A Heavy and Light Chain Interface on a Glycerol Dehydratase Reactivase Family Protein, Trial by Trial

The target is a glycerol dehydratase reactivase beta/small subunit family protein from Fusobacterium, and the binder is an antibody Fv.

Target: MDEFIGIHIHINKKIASNSVIKSIFWGIEEEGIPYKTYEIEEGNSDSLGYEASKISRLGVGIGVDDNYITLYYEKLNLGEALFKYKTLSKENILRSLGKNAARLIKGEPFTIPKD

Starting design, heavy and light variable domains: VH: EVQLQESGPSLVKPSQTLSLTCSVTGDSITNGSWSWIRKFPGNKLEYMGYIFYEDYTYYHPSLKSRISITRDTSKNQYYLQLNSVTTEDTATYYCARLAKGYWGQGTSVTVSS VL: DIVLTQSPATLSVTPGDSVSLSCRASQSVMLLLHWYQQKSHESPRLLIKYADTLDSGIPSRFSGSGSGTDFTLSINSVETEDFGMYFCQQSDGNTTTFGGGTKLEIK

Co-folded model of the target and the binder:
Amino acid sequence: MDEFIGIHIHINKKIASNSVIKSIFWGIEEEGIPYKTYEIEEGNSDSLGYEASKISRLGVGIGVDDNYITLYYEKLNLGEALFKYKTLSKENILRSLGKNAARLIKGEPFTIPKD
Amino acid sequence: EVQLQESGPSLVKPSQTLSLTCSVTGDSITNGSWSWIRKFPGNKLEYMGYIFYEDYTYYHPSLKSRISITRDTSKNQYYLQLNSVTTEDTATYYCARLAKGYWGQGTSVTVSS
Amino acid sequence: DIVLTQSPATLSVTPGDSVSLSCRASQSVMLLLHWYQQKSHESPRLLIKYADTLDSGIPSRFSGSGSGTDFTLSINSVETEDFGMYFCQQSDGNTTTFGGGTKLEIK
Repeated sequence: MDEFIGIHIHINKKIASNSVIKSIFWGIEEEGIPYKTYEIEEGNSDSLGYEASKISRLGVGIGVDDNYITLYYEKLNLGEALFKYKTLSKENILRSLGKNAARLIKGEPFTIPKD
Repeated sequence: EVQLQESGPSLVKPSQTLSLTCSVTGDSITNGSWSWIRKFPGNKLEYMGYIFYEDYTYYHPSLKSRISITRDTSKNQYYLQLNSVTTEDTATYYCARLAKGYWGQGTSVTVSS
Repeated sequence: DIVLTQSPATLSVTPGDSVSLSCRASQSVMLLLHWYQQKSHESPRLLIKYADTLDSGIPSRFSGSGSGTDFTLSINSVETEDFGMYFCQQSDGNTTTFGGGTKLEIK
């Protein structure tokens, strides 16, 4: 039983060692919500983010694969990610996804990155 | 500059409750997760728990029956209570903002008759 | 719980030597591994965050590497001020744990 309360981040094993994912962690930590990572053998960013949002007690999940990073809220359907960006985007874009995961929990306005 | 400072008794009797205060300056405790860590004789560090947004807490399972972490955002302080202490709770207690690497100076607590 | 095993327990060196300290996790923590230094009568000082990122103000002779389960802290040309305890810490979720430490001492 997972007693963790916070943001769940499901990460495809293929990308789990890539330093680009740190930008997501930095964004979340700036907003001050705990997060827990799960290395998953198979799955794309949408399926990973969707499942993470369903398991999270706060209803917020992030999915990461080698192509895309997604943010899901528990009431959204698969394919309806709140945000979806390419995994190899600029640091500020990936950081904004992490910030917005925390802001979703807190009910605060989203930050919109400039590309 | 963020600073954390622990305060509380240096001596507590067995079976009593240990109560410590962390006073924070330079940032609001509403931002982030705020932790308690202790260091036993012999330099072993033990993570105790944290408090964050809307007073959600996490406690290490070995302490869950005895520990409480609370905060007062108007005073920018957060607190540790550890019930039913024994001599095995003798340690230096730290408050910390771990994600940023900020630690208090630590407070030495001895549990003894 | 994730167990962090540090080795060696004690490392005796002469100033100017280069050394490596090991931290092994019982399961993957990906990049969520951090390194602290603690000198006698001082609070822990963050050195390396997220496996390989030097914290602000930390000398460049310190570096970190690794991911998953195996991590290394390297000190290139140890200085007299570097002697003390070194701890690794993992920060994934609610299972934050510390390693048992490596004591770096003068030979």

Every structure and every binding outcome described here is computed, and none has been measured. Residues are numbered sequentially along each chain shown.

1. Q: The first mutant carries heavy F52L/light D92S. In the starting design, heavy F52 packs against the target's I5, I33 and P34, while light D92 packs on T37 and hydrogen-bonds to both its backbone and its side chain. Can smaller side chains do these jobs?
A: The mutant comes out far behind in the prediction, so the starting design remains the current lead. Heavy L52 now reaches only P34, and light S92 keeps just one hydrogen bond to T37. Light G93 also loses its backbone pairing with Y35. The likely reason is lost contact at both sites, though the pair cannot be split.

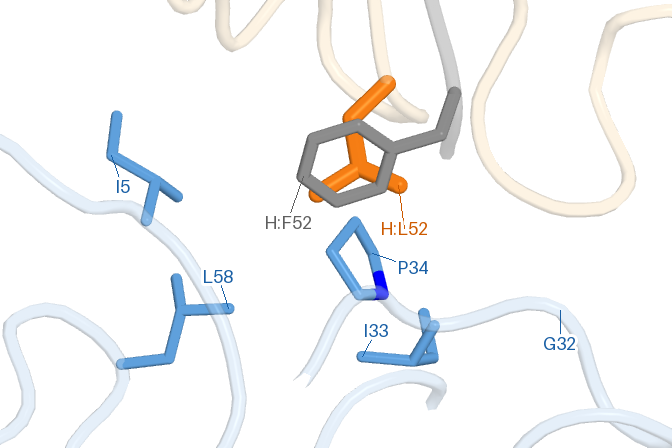
Heavy F52L near the target's I5, G32, I33, P34 and L58, with the old side chain gray, the new one orange and the target's residues blue. Here and below, any dashes link polar atoms that lie close in one sampled model; a bond that most other predictions lack is treated as absent in the text.

2. Q: Next, heavy Y56S/light D92F is tried on the same lead. Heavy Y56 packs on the target's I5 and L58, and light D92 holds T37 as before. What happens when one site loses its aromatic ring and the other gains one?
A: Binding is predicted to weaken greatly, and the lead stands. The model settles on no reliable arrangement for this mutant, so there are no new contacts to read. One plausible inference is that phenylalanine cannot replace aspartate's hydrogen bonds to T37, but the serine may be equally to blame.

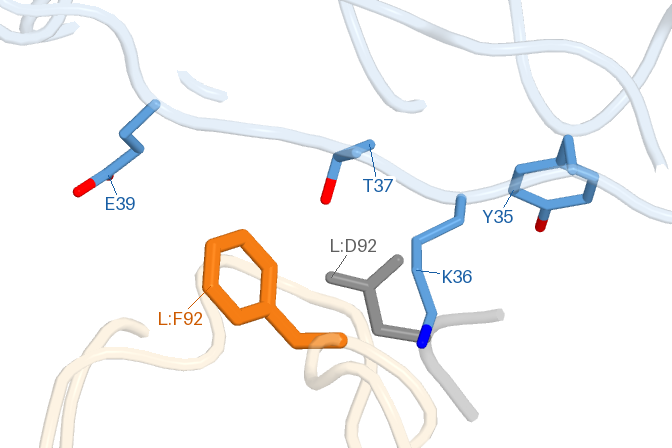
Light D92F near the target's Y35, K36, T37 and E39.

3. Q: Light Y50F is a lone substitution that removes one hydroxyl. Y50 packs on the target's K22, F25 and W26, hydrogen-bonds to E29, and makes a further hydrogen bond to K22 through its own backbone. Does the hydroxyl matter?
A: The calculation favors the mutant, which becomes the current lead. F50 still packs on K22, F25 and W26, and now on E29 too. Both of the old hydrogen bonds are gone, but light K49 forms a salt bridge with E29. Phenylalanine probably suits the aromatic pair F25 and W26, with the new salt bridge making up for the lost polar contact.

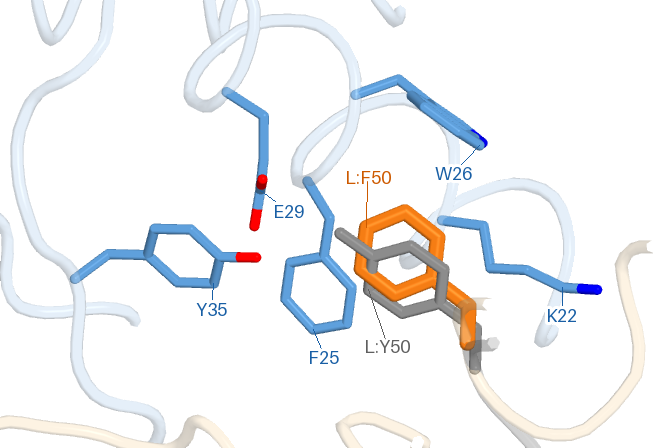
Light Y50F near the target's K22, F25, W26, E29 and Y35.

4. Q: On the new lead, heavy Y53E/light D92H changes both chains. Heavy Y53 packs on the target's I33, I105 and K106 and hydrogen-bonds to the backbone of I105. Light D92 now packs on K36 and keeps its two hydrogen bonds to T37. Are these substitutions tolerated?
A: They are strongly disfavored by the calculation, and the lead is unchanged. No dependable binding arrangement emerges, so the contacts cannot explain the result. Losing tyrosine's broad aromatic surface beside I33 and I105 may contribute, but the histidine is not tested separately.

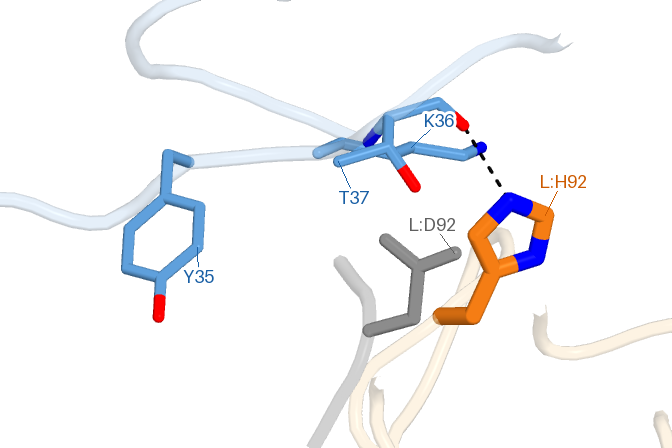
Light D92H near the target's Y35, K36 and T37.

5. Q: The next mutant is heavy G32R/light G93Y. Heavy G32 makes only slight contact with the target's E31 and G32, while light G93 pairs backbone to backbone with Y35. Is there room for larger side chains?
A: The mutant is computed to be very unfavorable, and the lead holds. Heavy R32 sits close to K106, a residue of like charge. Light Y93 only grazes K36, and the pairing with Y35 is lost. Charge repulsion and bulk at a close backbone contact are both reasonable suspects, and nothing here separates them.

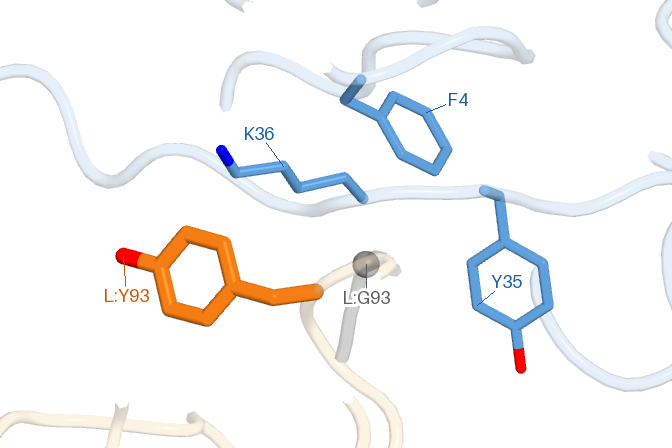
Light G93Y near the target's F4, Y35 and K36.

6. Q: Light L32E/F50L alters two neighboring contacts. L32 packs on the target's F25 and Y35; F50, from the current lead, packs on K22, F25, W26 and E29. Can an acid and an aliphatic side chain take over?
A: The prediction puts the mutant about level with the lead, which is kept. E32 still packs on F25 and adds packing and a hydrogen bond to T37, while L50 keeps K22, F25 and W26. The salt bridge from light K49 to E29 disappears, but heavy R97 forms one with E29 instead. Gains and losses seem roughly to balance.

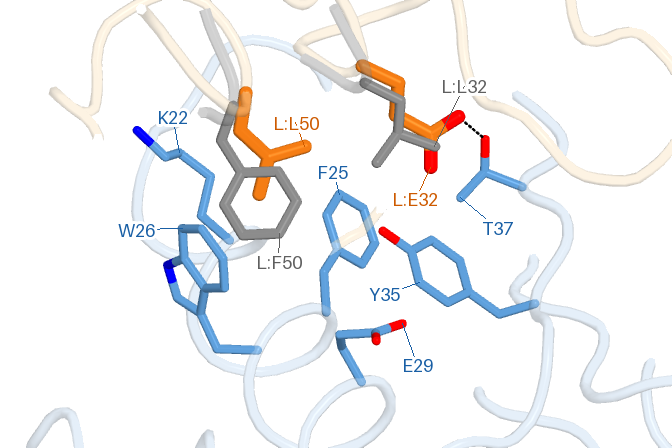
Light L32E/F50L near the target's K22, F25, W26, E29, Y35 and T37.

7. Q: Light L31T/D92Q makes one side chain smaller and more polar and takes the charge off another. L31 packs on the target's N18 and K22; D92 packs on K36 and hydrogen-bonds twice to T37. Is the negative charge needed?
A: This mutant is predicted to bind about as well as the lead, which is not replaced. T31 keeps both of its neighbors, and Q92 keeps both hydrogen bonds to T37, although the backbone pairing of light G93 with Y35 is lost. Glutamine probably works because it is polar enough to hold T37 without a charge.

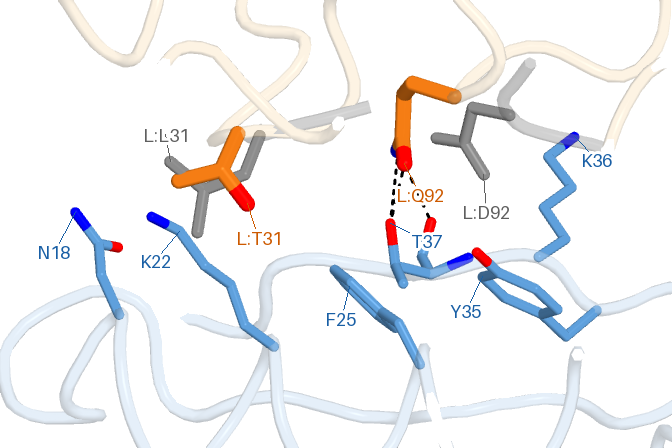
Light L31T/D92Q near the target's N18, K22, F25, Y35, K36 and T37.

8. Q: Light D92Y/G93R puts two large side chains side by side. In the lead, D92 packs on the target's K36 and hydrogen-bonds to T37, and G93 pairs with the backbone of Y35. How do the newcomers fare?
A: They fall far behind in the prediction, and the lead stays. Y92 packs on T37 but makes neither hydrogen bond, and R93 lies near K36, where like charges should repel. That repulsion is a likely factor, alongside the lost polar contacts.

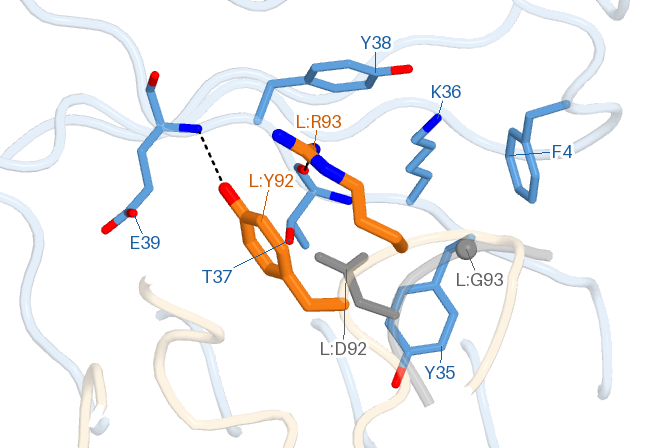
Light D92Y/G93R near the target's F4, Y35, K36, T37, Y38 and E39.

9. Q: Light D92L/G93K revisits the same two positions, with the same contacts at stake: D92 on K36 and T37, G93 on Y35. Does a greasy side chain beside a lysine do any better?
A: Binding is again predicted to weaken greatly, with no change of lead. The modelled arrangement is too uncertain to give new contacts. Leucine's side chain cannot form D92's hydrogen bonds, and a lysine near K36 would add like charge, so either could plausibly be at fault.

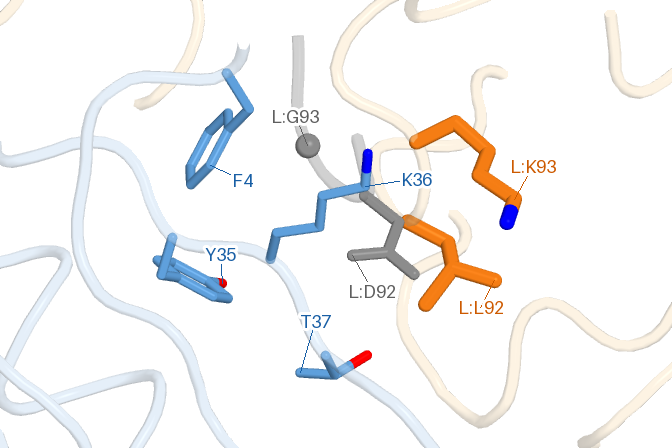
Light D92L/G93K near the target's F4, Y35, K36 and T37.

10. Q: Light M30R/G93L comes next. M30 packs on the target's I11, T37 and E39, and G93 pairs with Y35. Might an arginine profit from the nearby E39?
A: The calculation disfavors the mutant heavily, and the lead remains. No trustworthy arrangement is found, so whether R30 ever meets E39 is unknown. A charged side chain is probably a poor match for I11, but the leucine at position 93 may also do harm.

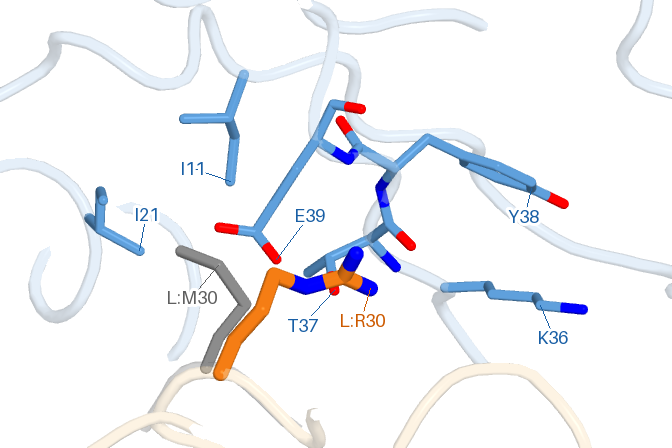
Light M30R, laid onto the earlier design's pose, near the target's I11, I21, K36, T37, Y38 and E39.

11. Q: Heavy A99S/light M30V makes two modest changes. Heavy A99 has only slight contact with the target's E29, while light M30 packs on I11, T37 and E39. Can such small edits matter?
A: The mutant comes out ahead in the prediction and becomes the current lead. Heavy S99 touches E29 as lightly as before. Light V30 packs on I21 and E39, and light D92 now packs on T37 as well. A compact nonpolar side chain may suit this patch, though the credit cannot be divided between the two substitutions.

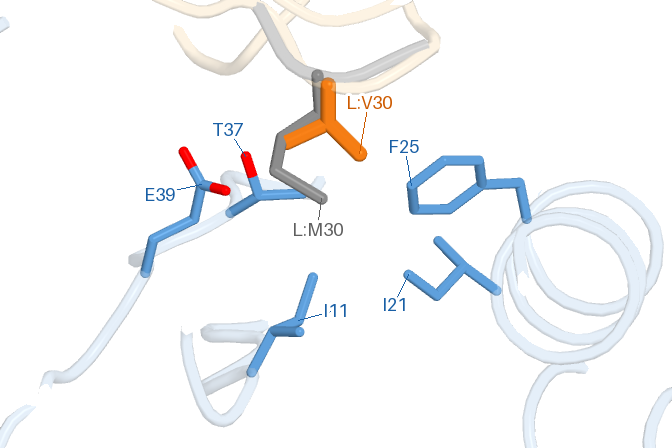
Light M30V near the target's I11, I21, F25, T37 and E39.

12. Q: Light L32S/G93A is tried on the new lead. L32 packs on the target's F25 and Y35, and G93 pairs backbone to backbone with Y35. Is a single added methyl acceptable at position 93?
A: The outcome is neutral, and the lead is retained. A93 preserves the pairing with Y35 and also packs on K36. S32 gives up F25 but packs on and hydrogen-bonds to Y35. Alanine is probably small enough to leave the backbone contact intact.

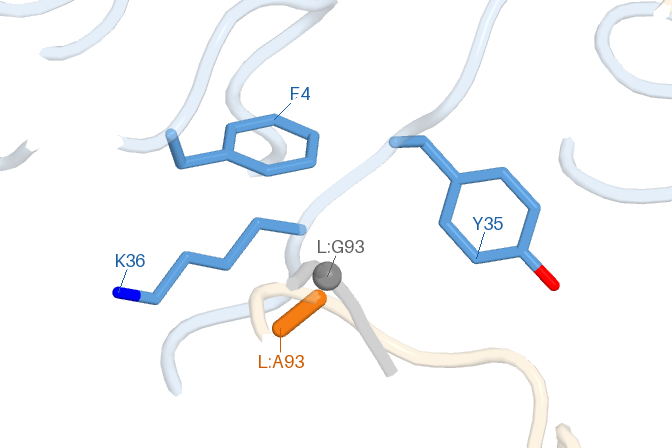
Light G93A near the target's F4, Y35 and K36.

13. Q: Heavy Y53F/light D52F removes a hydroxyl from one chain and a charge from the other. Heavy Y53 packs on the target's I33, I105 and K106 and hydrogen-bonds to the backbone of I105; light D52 forms a salt bridge with K22. Will packing alone suffice?
A: The mutant is computed to be unfavorable, and the lead is kept. Heavy F53 retains all its packing but not the hydrogen bond, and light F52 packs on K22 without the salt bridge. The loss of polar partners is the likely cause, with no way to apportion it.

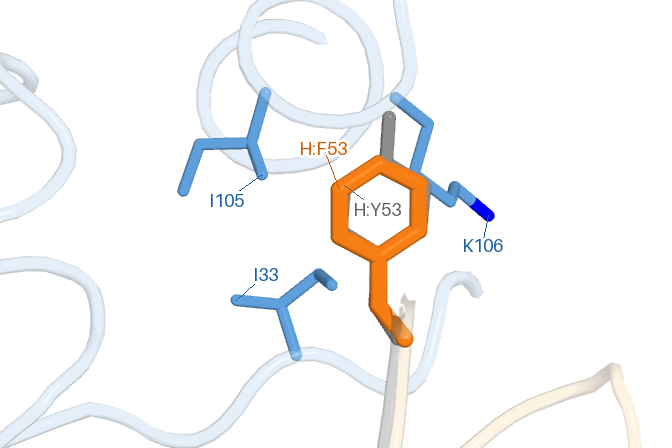
Heavy Y53F near the target's I33, I105 and K106.

14. Q: Heavy S33I/light N94A makes one side chain larger and another smaller. Heavy S33 just touches the target's G32, and light N94 packs on F4. What does this exchange do?
A: It is predicted to strengthen binding, giving a new current lead. The heavy chain's I33 packs on the target's G32, I33 and P34, while light A94 still packs on F4. Heavy N31 also gains a hydrogen bond to K106. Added nonpolar contact by the heavy-chain isoleucine is a likely contributor, but the alanine is not ruled out.

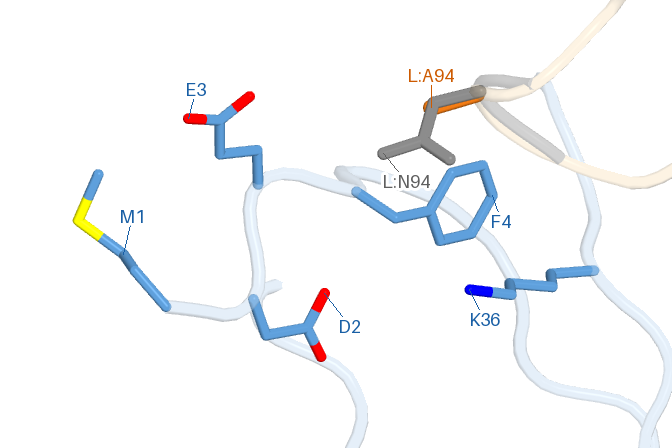
Light N94A near the target's M1, D2, E3, F4 and K36.

15. Q: Light T53D stands alone. T53 hydrogen-bonds to the target's K22, a lysine that light D52 already engages. Does a second acid help?
A: The prediction shows little difference, so the lead does not change. D53 forms a salt bridge with K22 and a hydrogen bond to W26. These look like gains, yet they bring no clear benefit, perhaps because D52 already meets the charge on K22.

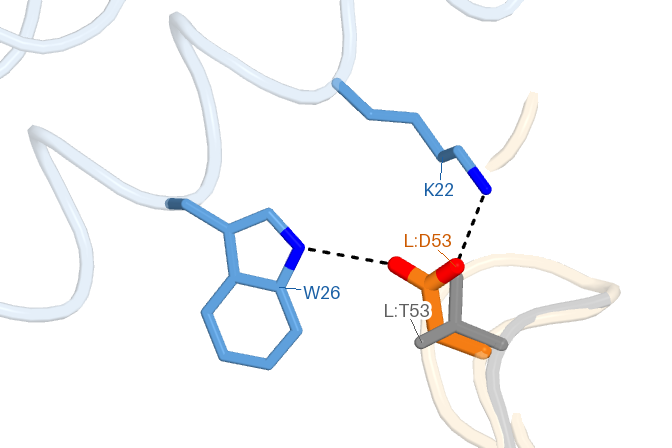
Light T53D near the target's K22 and W26.

16. Q: Heavy I33V/light L32K trims the newly placed isoleucine and adds a charge to the light chain. Heavy I33 packs on the target's G32, I33 and P34; light L32 packs on F25 and Y35. Does either change upset the interface?
A: The mutant is rated about equal to the lead, which stays. Heavy V33 keeps all three contacts. Light K32 keeps F25 and Y35 and adds packing and a hydrogen bond to T37, while light D92 no longer packs on T37. Valine is probably still nonpolar enough for its site.

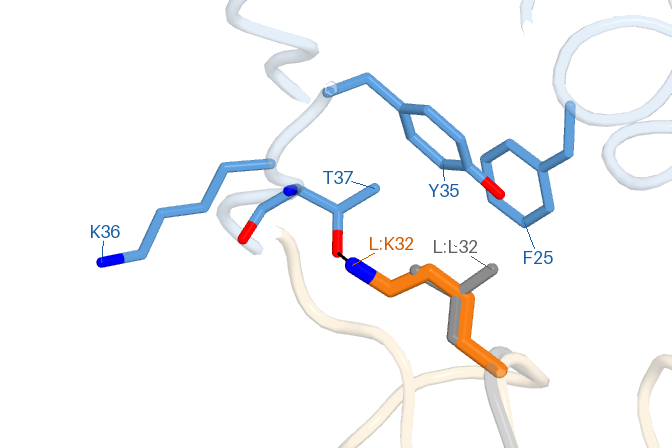
Light L32K near the target's F25, Y35, K36 and T37.

17. Q: Light L32K/D92L pairs that same lysine with a leucine. L32 packs on the target's F25 and Y35; D92 packs on K36 and T37 and hydrogen-bonds to T37's backbone and side chain. What does the new partner change?
A: The mutant falls behind in the prediction, and the lead stands. K32 still packs on F25 and Y35 and hydrogen-bonds to the backbone of Y35. L92 packs on T37 and pairs with it through the backbone only, and light G93 loses its pairing with Y35. Since L32K came out level beside another partner, the loss of D92's side-chain hydrogen bonds is the likelier cause.

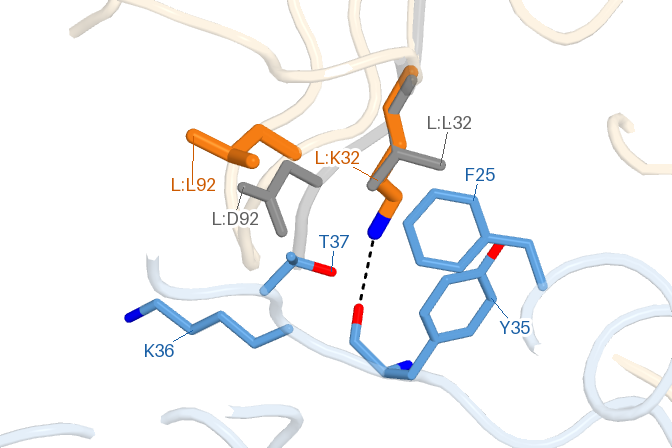
Light L32K/D92L near the target's F25, Y35, K36 and T37.

The overall best is the lead from trial 14, which carries heavy S33I/A99S and light M30V/Y50F/N94A. It is predicted to bind far better than the starting design.

Best design: VH: EVQLQESGPSLVKPSQTLSLTCSVTGDSITNGIWSWIRKFPGNKLEYMGYIFYEDYTYYHPSLKSRISITRDTSKNQYYLQLNSVTTEDTATYYCARLSKGYWGQGTSVTVSS VL: DIVLTQSPATLSVTPGDSVSLSCRASQSVVLLLHWYQQKSHESPRLLIKFADTLDSGIPSRFSGSGSGTDFTLSINSVETEDFGMYFCQQSDGATTTFGGGTKLEIK

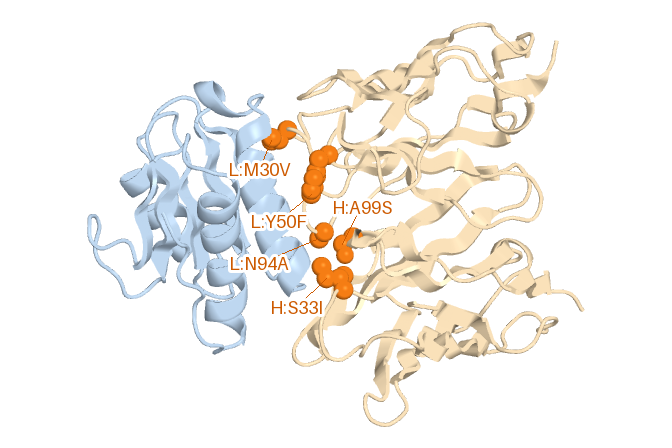
The whole final complex, with the target pale blue, the binder pale orange and the side chains that differ from the start shown as orange spheres.

What does this target want from a binder? On the heavy chain, the predictions favor nonpolar and aromatic side chains against the target's I5, I33, P34 and L58. F52, Y53 and Y56 fill that role, and every mutant that replaces one of them falls behind, though always with a second substitution present. Position 33 appears to welcome isoleucine or valine. Near K106, an added positive charge is best avoided.

On the light chain, position 50 wants a nonpolar side chain against F25 and W26. Phenylalanine is the clearest case, since it was tested alone, and leucine seems tolerable. D52 offers K22 a salt bridge that is probably worth keeping, while a second acid at position 53 adds little.

Position 92 should be able to hydrogen-bond to T37 through its side chain. Aspartate and glutamine both manage this twice; serine, with one such bond, sits in a mutant that does badly, as do the aromatic residues and leucine. Position 93 should stay small: glycine and alanine hold up, whereas every larger residue tried there belongs to a mutant that falls far behind. Position 30 seems to suit a compact nonpolar residue better than arginine, and position 32 is permissive. Most of these lessons rest on paired substitutions, so they are leads for single-substitution tests, not settled rules.